Antibody mutations against a Mogibacterium metallo-endopeptidase

The target is an ImmA/IrrE family metallo-endopeptidase from Mogibacterium, possibly a single domain of it: MTRYEKLLAEYEDRVSVYERPSLIDGFIIDDCILINTHLTESEKLCILAEELGHYETSVGDLTFLDSIPKLKQEYRARKWGIEKICPYSTIQTAISNGCSNVYELSEELDLSVNFLNEALRYYNFI

The starting antibody Fv, with heavy (H:) and light (L:) chains each numbered sequentially, is: VH: EVQLQESGPGLVQPSQSLSITCTVSGFSLTKHAVHWVRQSPGKGLEWLGVIYAKGKQNYNAAFISRLSISKDNSKSQVFFKMNSLQTNDTAIYFCVRLAGLLVTTSYWGQGTLVTVSA VL: DVLMTQTPLSLPVSLGDQASISCRSSQTEYAEDLYYYLEWYLQKPGQSPKLLIYKGSNRESGVPDRFSGSGSGTDFTLKISRVEAADLGVYYCFQNFLGPGTFGGGTKLEIK

Folding the sequences together gives this model.
């Protein structure tokens, strides 16, 4: 199973995930997630983690979500997604196994370069 | 102490192949990439290619048709081979361990001068 | 391959002057991220290049604080606040973001 398929399976009882052609990469409404079917497997994994971040950080109260700025909501979701699919120890292990730049990490971890640069900044590697 | 040392032929005739051996010490080729860089009066520093810790290569597009890089991890040696040399390939050739995500410095060999002349 | 365009090619200064060296990347996708994979080197005659700045703005051990690196978009700058004789030589920018790596064409810092 791919990393994307494993994450889908973990949440199959809590969210419904649909793959459709789309102009945007993904979004969530309530417990329904749409992912652009034209993304690569690594991109789909990264987008799914981000949308699950919105699911997990929205405590289920839409009034609370409306009460905080959109930028802060995106940060909370992104933080959750990074820690879920790219823990600090995962990056440490990849570096100790010979990854020296973001290109090598992307190949080793099967994550998009954009997602990895966000994770590297989040953990203060860069 | 991290060290890299190039060993090459010095003088090469046009159309011949160049072979350079980089011998490393103080680190493992299974943990670090080794890059190749040359320096010429006309072009300054040129990045030529890399062999990564896991053995994958990547090359400067201008050299990909005539350059190959290989290594022997157990001998701590990296091998550089470039075919079809011309006089404008006259340069100092370096093997280099560049800075990475955790490594905050670079280590350069002393360089080996390769002169291409008839 | 990413083109790194360095300006000026030659920078004559007097000792004690401020010097500013520019490097521009042809890479527009992820341009803000490339800065964190940018390095600056100084090469003195007869020596191998030496790393001055890594990850855009971090000084290598032993590099004086009169050296500073900065960047915005695809444009990157090395500044030397008070040029000393030991600073003379050729400066190169280098990126190693999404292989292959590439050097700028170099800037010779020299006395007027």
């Amino acid at each position: 199973m791919t990393r994307y398929e494993k994450l889908l399976a973990e949440y199959e009882d809590r969210v419904s995930v649909y793959e459709r052609p789309s102009l945007i990469d993904g979004f969530i409404i309530d417990d329904c997630i749409l992912i652009n079917t034209h993304l690569t497997e690594s991109e789909k994994l990264c987008i799914l983690a981000e949308e699950l971040g919105h699911y997990e950080t929205s405590v289920g109260d839409l009034t609370f979500l409306d009460s905080i700025p959109k930028l802060k909501q995106e940060y909370r979701a992104r933080k959750w997604g990074i820690e879920k699919i790219c823990p600090y120890s995962t990056i440490q292990t990849a570096i100790s196994n010979g990854c020296s730049n973001v290109y090598e990490l992307s190949e080793e971890l099967d994550l998009s370069v954009n997602f990895l640069n966000e994770a590297l900044r989040y953990y203060n590697f860069i | 102490e991290v060290q890299l040392q190039e060993s090459g032929p010095g003088l090469v005739q046009p159309s011949q192949s160049l072979s350079i051996t980089c011998t490393v010490s103080g680190f493992s080729l299974t943990k670090h990439a080794v890059h190749w860089v040359r320096q010429s009066p006309g072009k300054g520093l040129e990045w030529l290619g890399v062999i990564y810790a896991k053995g994958k290569q990547n090359y400067n597009a201008a050299f990909i048709s005539r350059l190959s890089i290989s290594k022997d991890n157990s001998k701590s040696q990296v091998f550089f081979k470039m075919n079809s040399l011309q006089t404008n390939d006259t340069a100092i050739y370096f093997c280099v361990r560049l800075a990475g995500l955790l490594v905050t410095t670079s280590y350069w060999g002393q360089g080996t001068l390769v002169t291409v002349s008839a | 391959d990413v083109l790194m365009t360095q300006t000026p090619l030659s920078l004559p200064v007097s000792l004690g002057d401020q010097a500013s060296i520019s490097c521009r990347s042809s890479q527009t996708e992820y341009a803000e991220d490339l800065y964190y994979y940018l390095e600056w080197y100084l090469q003195k005659p007869g020596q191998s290049p030496k790393l001055l700045i890594y990850k855009g703005s971090n000084r290598e051990s032993g590099v004086p604080d009169r050296f500073s690196g900065s960047g915005s978009g695809t444009d990157f700058t090395l500044k030397i606040s008070r040029v000393e004789a030991a600073d003379l030589g050729v400066y190169y920018c280098f990126q190693n973001f999404l292989g292959p790596g590439t050097f700028g064409g170099g800037t010779k810092l020299e006395i007027k």

All structures and binding changes here are computed rather than measured.

Problem: I'm tempted to drop the candidate with H:A53V and L:Y36S. Would that mean missing a better predicted binder?

Solution: No, drop it; predicted binding falls below that of the starting design, our incumbent. In CDR-H2, H:Val53 rests against target Gly98 just as alanine did. In CDR-L1, L:Ser36 still touches target Ile126 and adds a hydrogen bond to Arg121, but neighbouring L:Tyr37 loses Ile126. The missing ring may matter, though either mutation could be responsible.

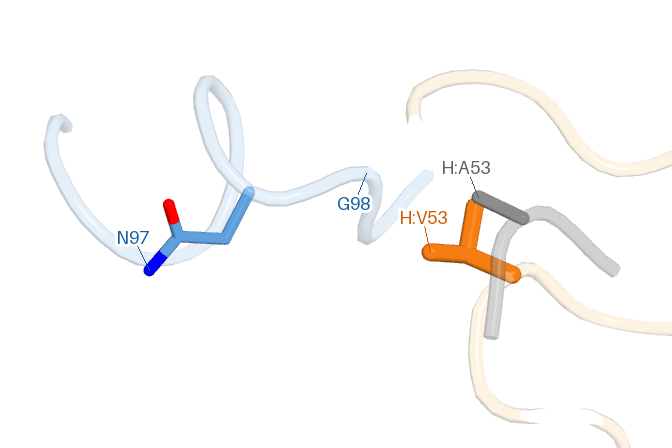
H:A53V beside target Asn97 and Gly98, with the old side chain gray, the new one orange and target residues blue. In every panel, a dashed line is a polar contact in that particular model; some don't hold up in repeat predictions, and the text doesn't count them.

Problem: Does L:Y30F weaken the predicted interaction with the target?

Solution: Yes, it weakens the modelled interaction. Either ring at this CDR-L1 position lies against target Asn114, while farther away H:Leu102 loses contact with target Phe125. Tyrosine's hydroxyl may suit the polar surroundings, but the contacts do not really explain the decline.

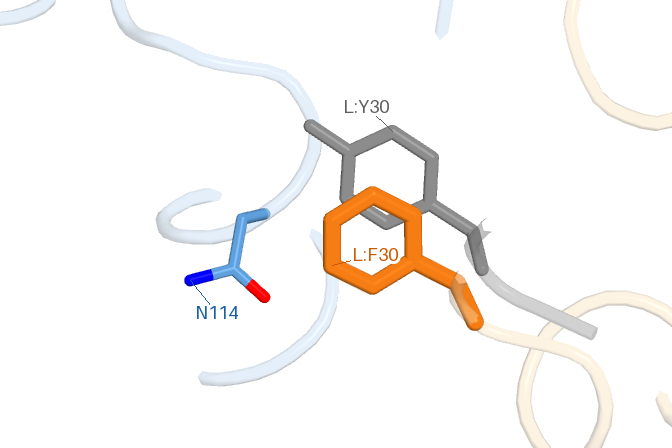
L:Y30F beside target Asn114.

Problem: Claim: the candidate with H:L101T and L:Y36L and the incumbent are predicted to bind about equally. True or false?

Solution: False; the candidate is predicted to bind far worse, and cannot be placed reliably on the target. In the incumbent, H:Leu101 of CDR-H3 nestles among target Ile95, Ser100, Asn101, Leu105 and Leu120, while L:Tyr36 covers Ile126. Small, polar threonine probably fills that largely hydrophobic pocket poorly, but the simultaneous loss of the light-chain ring prevents assigning blame.

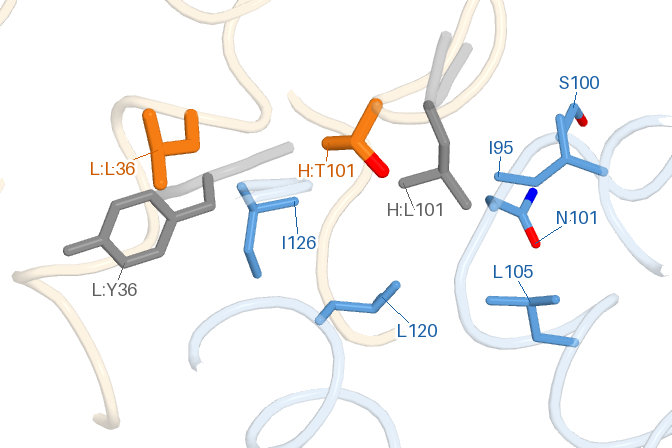
H:L101T and L:Y36L with target Ile95, Ser100, Asn101, Leu105, Leu120 and Ile126.

Problem: I'm curious whether H:Y52R with L:N96L leaves the target more firmly bound in the model than the incumbent does.

Solution: No, predicted binding is far less firm, and no trustworthy arrangement of the complex emerges. H:Tyr52 in CDR-H2 had lain against target Glu104, and L:Asn96 in CDR-L3 had grazed target Asn101. Arginine might seem a natural partner for glutamate, but this pair sacrifices both a flat packing surface and a polar amide, and either could matter.

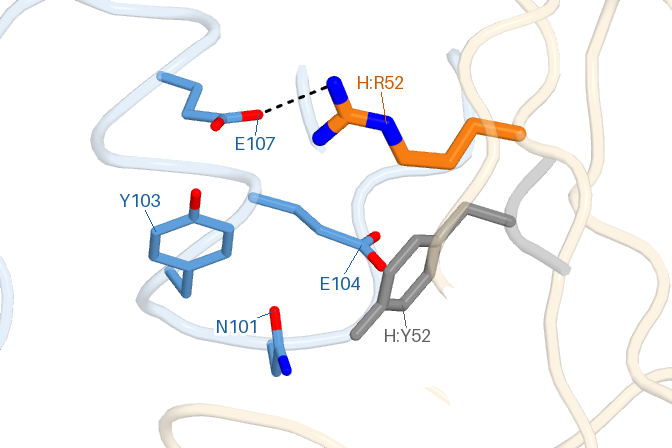
H:Y52R with target Asn101, Tyr103, Glu104 and Glu107.

Problem: Classify the effect of L:D33Y with L:Y36F on predicted binding as increased, decreased or unchanged.

Solution: Increased, so this candidate becomes the incumbent. In CDR-L1, L:Asp33 had a hydrogen bond to target Asn117 and a salt bridge to Arg121. Tyrosine instead packs against both and hydrogen-bonds to Glu118, while L:Phe36 keeps the contact with Ile126. Elsewhere, L:Tyr30 reaches target Val113 and L:Asn96 bonds to Asn101. Broader packing may outweigh an exposed salt bridge, although the credit belongs to the pair.

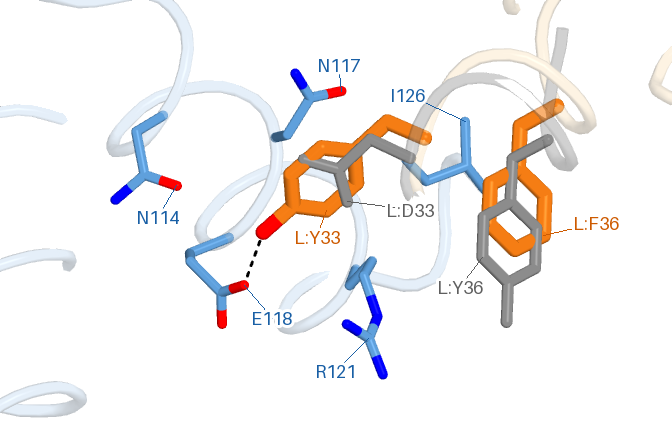
L:D33Y and L:Y36F with target Asn114, Asn117, Glu118, Arg121 and Ile126.

Problem: If I drop the candidate with H:H35N and L:F97V, do I miss a better predicted binder?

Solution: No, it is predicted to bind about the same, and the incumbent stays. Neither residue at H:35 in CDR-H1 touches the target consistently. In CDR-L3, L:Phe97 packed against target Val102, whereas valine only brushes Val102 and Tyr103. The hydrogen bonds from L:Tyr33 and L:Asn96 disappear, while H:Lys31 gains one to the backbone of target Ser96. The phenyl ring seems dispensable in this combination.

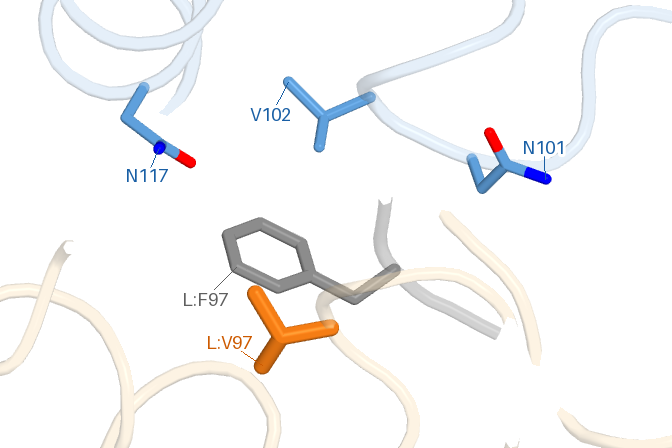
L:F97V with target Asn101, Val102 and Asn117.

Problem: Does H:A53Y with H:K56V weaken the modelled interaction?

Solution: No, it is essentially unaffected in the model, and neither mutation is kept. H:Ala53 only grazed target Asn97, while tyrosine spreads across Asn97, Gly98, Cys99 and Glu104. However, H:Val56 gives up lysine's salt bridge to target Glu107 and finds no lasting replacement. The gain and loss in CDR-H2 may cancel, with hydrogen bonds also shifting elsewhere.

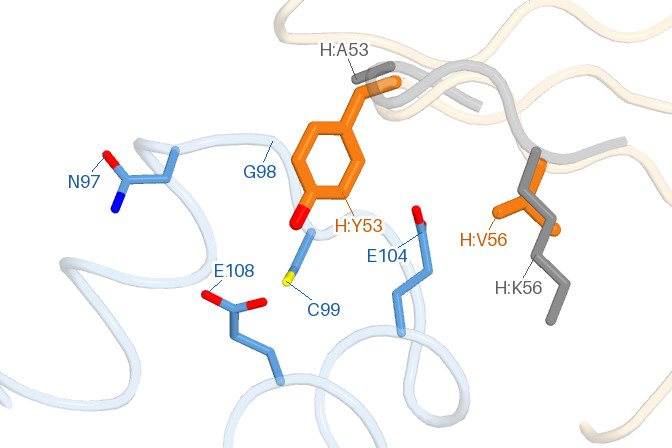
H:A53Y and H:K56V, with the old binder laid onto the new pose, beside target Asn97, Gly98, Cys99, Glu104 and Glu108.

Problem: Claim: the L:F97Y candidate and the incumbent have about equal predicted affinity. True or false?

Solution: False; the candidate is predicted to bind better and becomes the incumbent. The ring still packs against target Val102, and its new hydroxyl can reach Asn117, where a hydrogen bond appears. L:Tyr33 loses its bond to target Glu118, yet the design improves. This lone mutation suggests that the site rewards a ring with a polar tip.

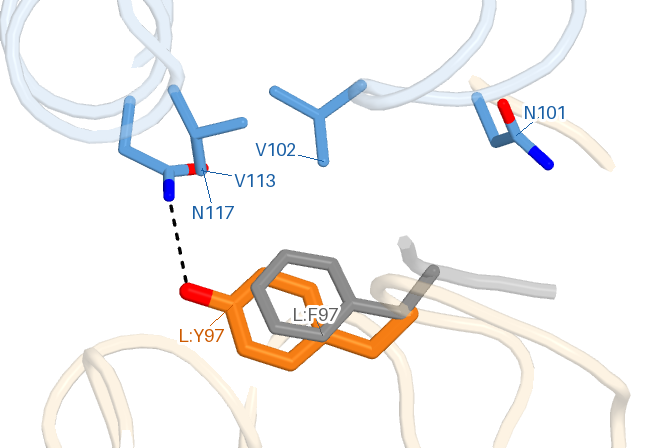
L:F97Y with target Asn101, Val102, Val113 and Asn117.

Problem: I'd appreciate your insight: is L:Y97W expected to hold the target more firmly than the incumbent?

Solution: No, it is expected to hold far less firmly. Tryptophan touches target Val102, Val113 and Asn117, but the hydrogen bond to Asn117 is gone. Phenylalanine also lacked that bond, so the size of the fall may reflect an awkward fit of the bulkier ring as well. Touching more residues does not guarantee a better fit.

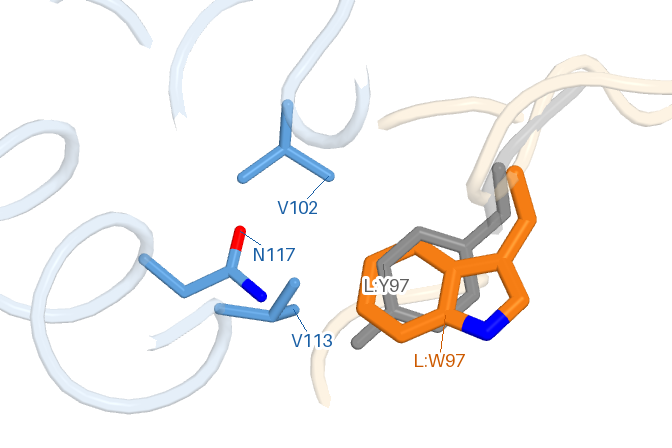
L:Y97W with target Val102, Val113 and Asn117.

Problem: Is predicted binding increased, decreased or unchanged by H:G100K with L:F36L?

Solution: Decreased, by a large margin. In CDR-H3, lysine presses against target Ser100, which H:Gly100 only skimmed. L:Leu36 keeps target Ile126 but loses phenylalanine's contact with Arg121. Replacing glycine may strain the loop, and leucine offers arginine no aromatic face, but the two effects cannot be separated.

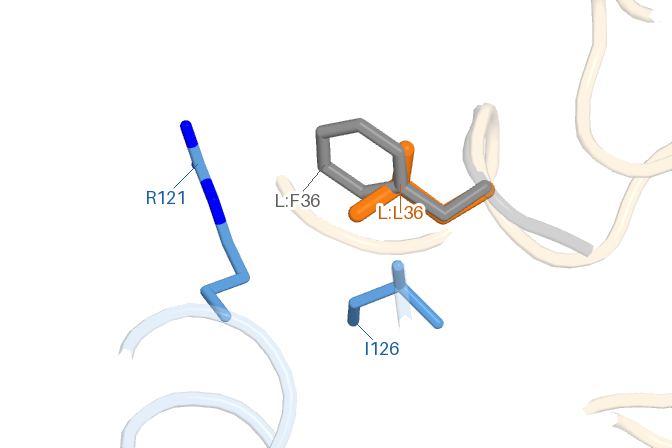
L:F36L with target Arg121 and Ile126.

Problem: I'm tempted to drop H:A53Y with L:Y33T from the panel. Would I lose a better predicted binder?

Solution: No, drop it; predicted binding declines sharply. H:Tyr53 extends alanine's contact with target Gly98 to Asn97 and Cys99 and hydrogen-bonds to Glu108. L:Thr33 still touches target Asn117 but trades packing against Arg121 for a hydrogen bond, and L:Tyr30 loses Asn114. Since H:A53Y was tolerated in another pairing, removing the L:Tyr33 ring is the likelier cause.

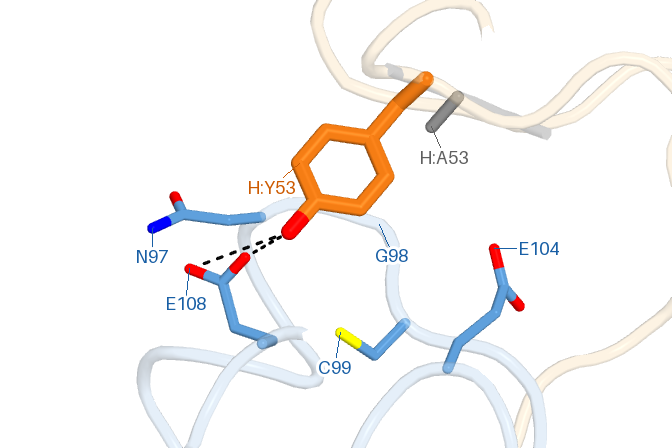
H:A53Y with target Asn97, Gly98, Cys99, Glu104 and Glu108.

Problem: Does H:A53T with H:L102V weaken the computed interaction?

Solution: No, the computed interaction barely changes, so the incumbent stands. Threonine meets target Gly98 as alanine did, and H:Val102 in CDR-H3 preserves leucine's contacts with target Ile95 and Phe125. A shorter branched side chain apparently suffices for this hydrophobic patch.

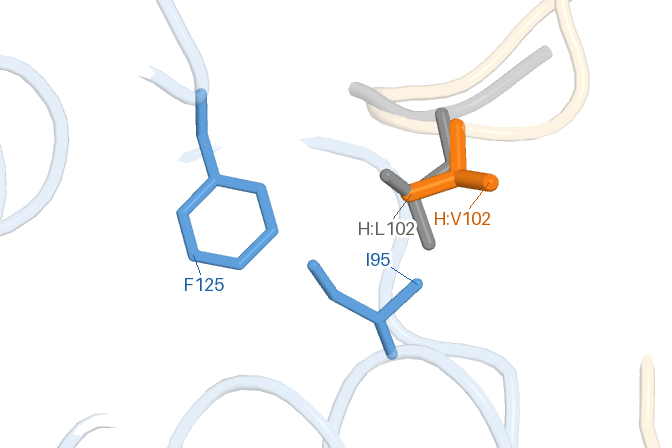
H:L102V with target Ile95 and Phe125.

Problem: Claim: H:L102A with L:Y37V leaves predicted binding about equal to the incumbent's. True or false?

Solution: False; the candidate is predicted to bind worse. H:Ala102 loses target Phe125 and scarcely reaches Ile95. In CDR-L1, L:Val37 touches target Ile126 but forfeits tyrosine's packing on Val102 and hydrogen bond to Asn117. L:Leu98 also loses target Val113, though L:Tyr97 gains packing on Asn117. Both shortened side chains plausibly leave gaps.

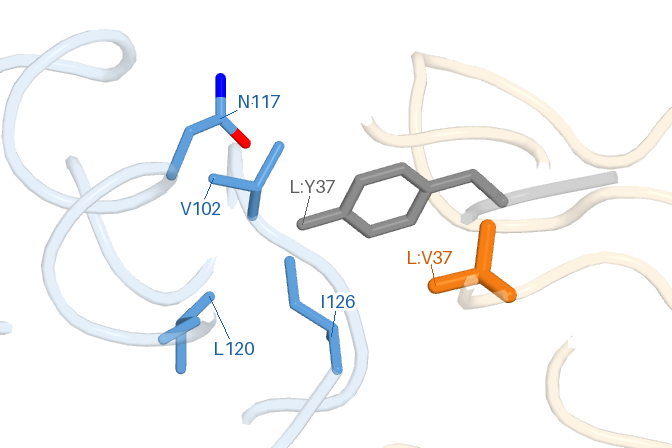
L:Y37V with target Val102, Asn117, Leu120 and Ile126.

Problem: I wonder whether H:L101F with L:Y37V gives a firmer predicted grip than the incumbent has.

Solution: No, the predicted grip is less firm. H:Phe101 keeps leucine's pocket contacts and adds target Val102 and Ile126, and nearby binder residues gain contacts with Asn101 and Val102. But L:Val37 again gives up Val102 and the Asn117 bond, and now hardly reaches Ile126. Both candidates carrying L:Y37V decline, which casts suspicion on it without isolating it.

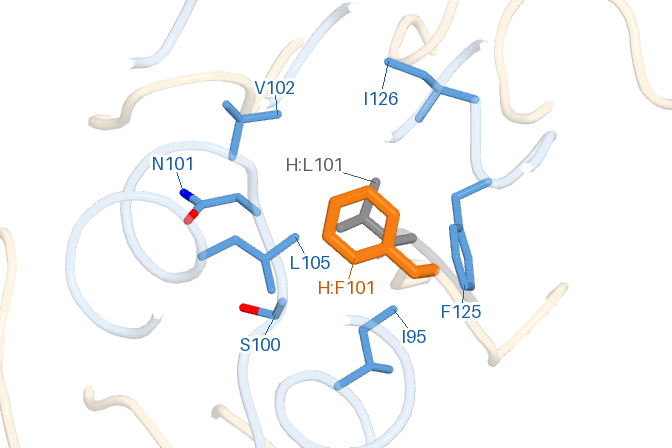
H:L101F with target Ile95, Ser100, Asn101, Val102, Leu105, Phe125 and Ile126.

Problem: Classify predicted binding after H:K31R as increased, decreased or unchanged.

Solution: Unchanged, so lysine stays. Both residues at this CDR-H1 position hydrogen-bond to the backbone of target Ser96. Either long, positively charged side chain seems able to supply the donor.

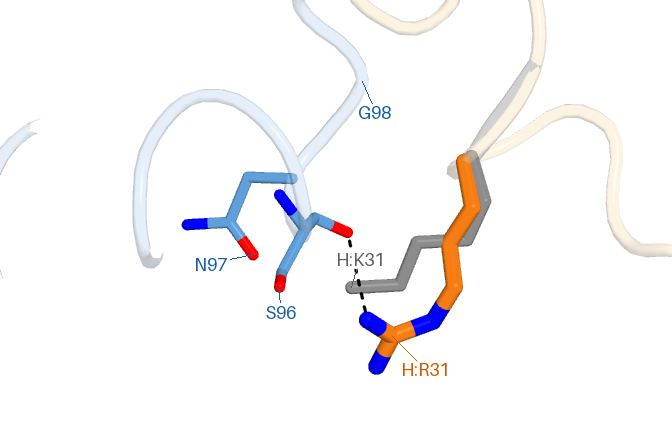
H:K31R with target Ser96, Asn97 and Gly98.

Problem: Would dropping the candidate with H:A33S and H:L101Y mean missing a better predicted binder?

Solution: Yes, keep it; it is predicted to bind better and becomes the incumbent. In CDR-H1, H:Ser33 hydrogen-bonds to target Glu104, where alanine had no stable contact. H:Tyr101 retains leucine's contacts, adds target Cys99, Phe125 and Ile126, and hydrogen-bonds to the backbone of Val102. L:Tyr97 gains a backbone bond to Val102 too, H:Tyr52 reaches target Tyr103, and L:Tyr37 shifts from Val102 to Asn101. A fuller pocket and new polar links probably both help.

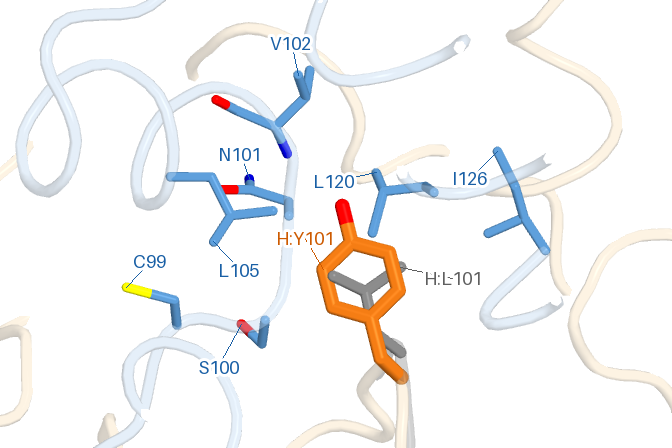
H:L101Y with target Cys99, Ser100, Asn101, Val102, Leu105, Leu120 and Ile126.

Problem: Does H:Y101M weaken the predicted interaction?

Solution: Yes, it weakens it in the model. Methionine makes only the packing contacts leucine once made, losing target Cys99, Phe125, Ile126 and the Val102 hydrogen bond. The bond from H:Lys31 to target Asn97 and the backbone bond from L:Tyr97 to Val102 also vanish. With H:Ser33 still present, this suggests that tyrosine's ring and hydroxyl contribute in their own right.

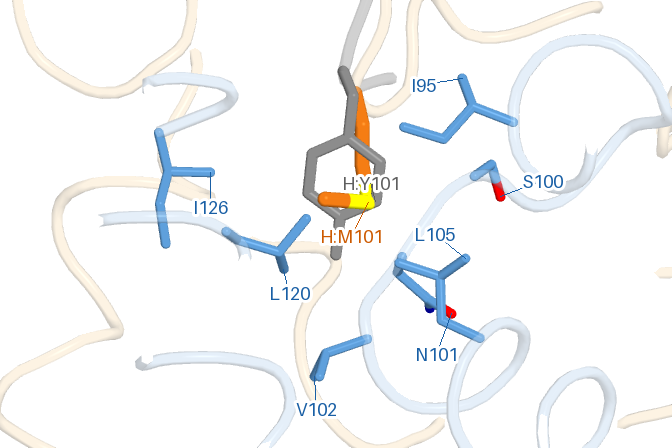
H:Y101M with target Ile95, Ser100, Asn101, Val102, Leu105, Leu120 and Ile126.

The best design overall carries H:A33S, H:L101Y, L:D33Y, L:Y36F and L:F97Y, and is predicted to bind far better than the start, with a confidently modelled interface: VH: EVQLQESGPGLVQPSQSLSITCTVSGFSLTKHSVHWVRQSPGKGLEWLGVIYAKGKQNYNAAFISRLSISKDNSKSQVFFKMNSLQTNDTAIYFCVRLAGYLVTTSYWGQGTLVTVSA VL: DVLMTQTPLSLPVSLGDQASISCRSSQTEYAEYLYFYLEWYLQKPGQSPKLLIYKGSNRESGVPDRFSGSGSGTDFTLKISRVEAADLGVYYCFQNYLGPGTFGGGTKLEIK

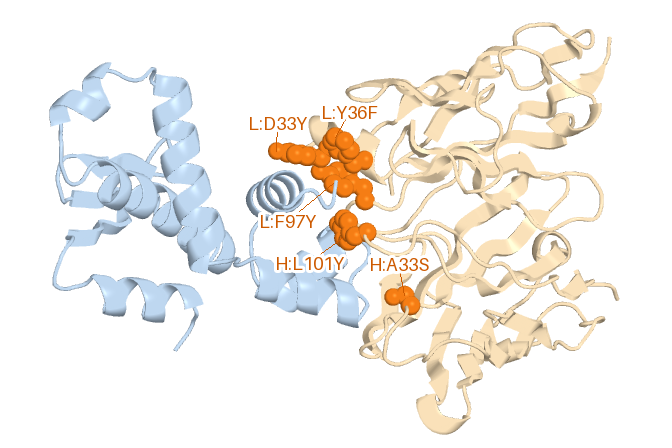
The whole final complex, with the target pale blue, the binder pale orange and side chains that differ from the start shown as orange spheres.

The predictions favor tyrosines that both pack and hydrogen-bond at the centre of this site. H:Tyr101 fills the pocket lined by target Ile95, Leu105 and Leu120 while bonding to the Val102 backbone, and L:Tyr97 and L:Tyr37 both bond to target Asn117. Around them, the favored design sets aromatic rings at L:33 and L:36 against target Arg121, L:Tyr30 against Val113 and Asn114, and a branched hydrophobic residue at H:102 against Ile95 and Phe125. Along the acidic stretch, it keeps H:Tyr52 and H:Ser33 at target Glu104, with H:Lys54 and H:Lys56 paired with Glu108 and Glu107. H:31 accepts lysine or arginine, and H:53 appears fairly permissive.

The single mutations that the predictions argue against are tryptophan at L:97, methionine at H:101 and phenylalanine at L:30. Less certainly, because they come only in pairs, the predictions also disfavor replacing the rings at L:33, L:36 or L:37 with smaller side chains, threonine at H:101, alanine at H:102, lysine at H:100, and H:Y52R together with L:N96L.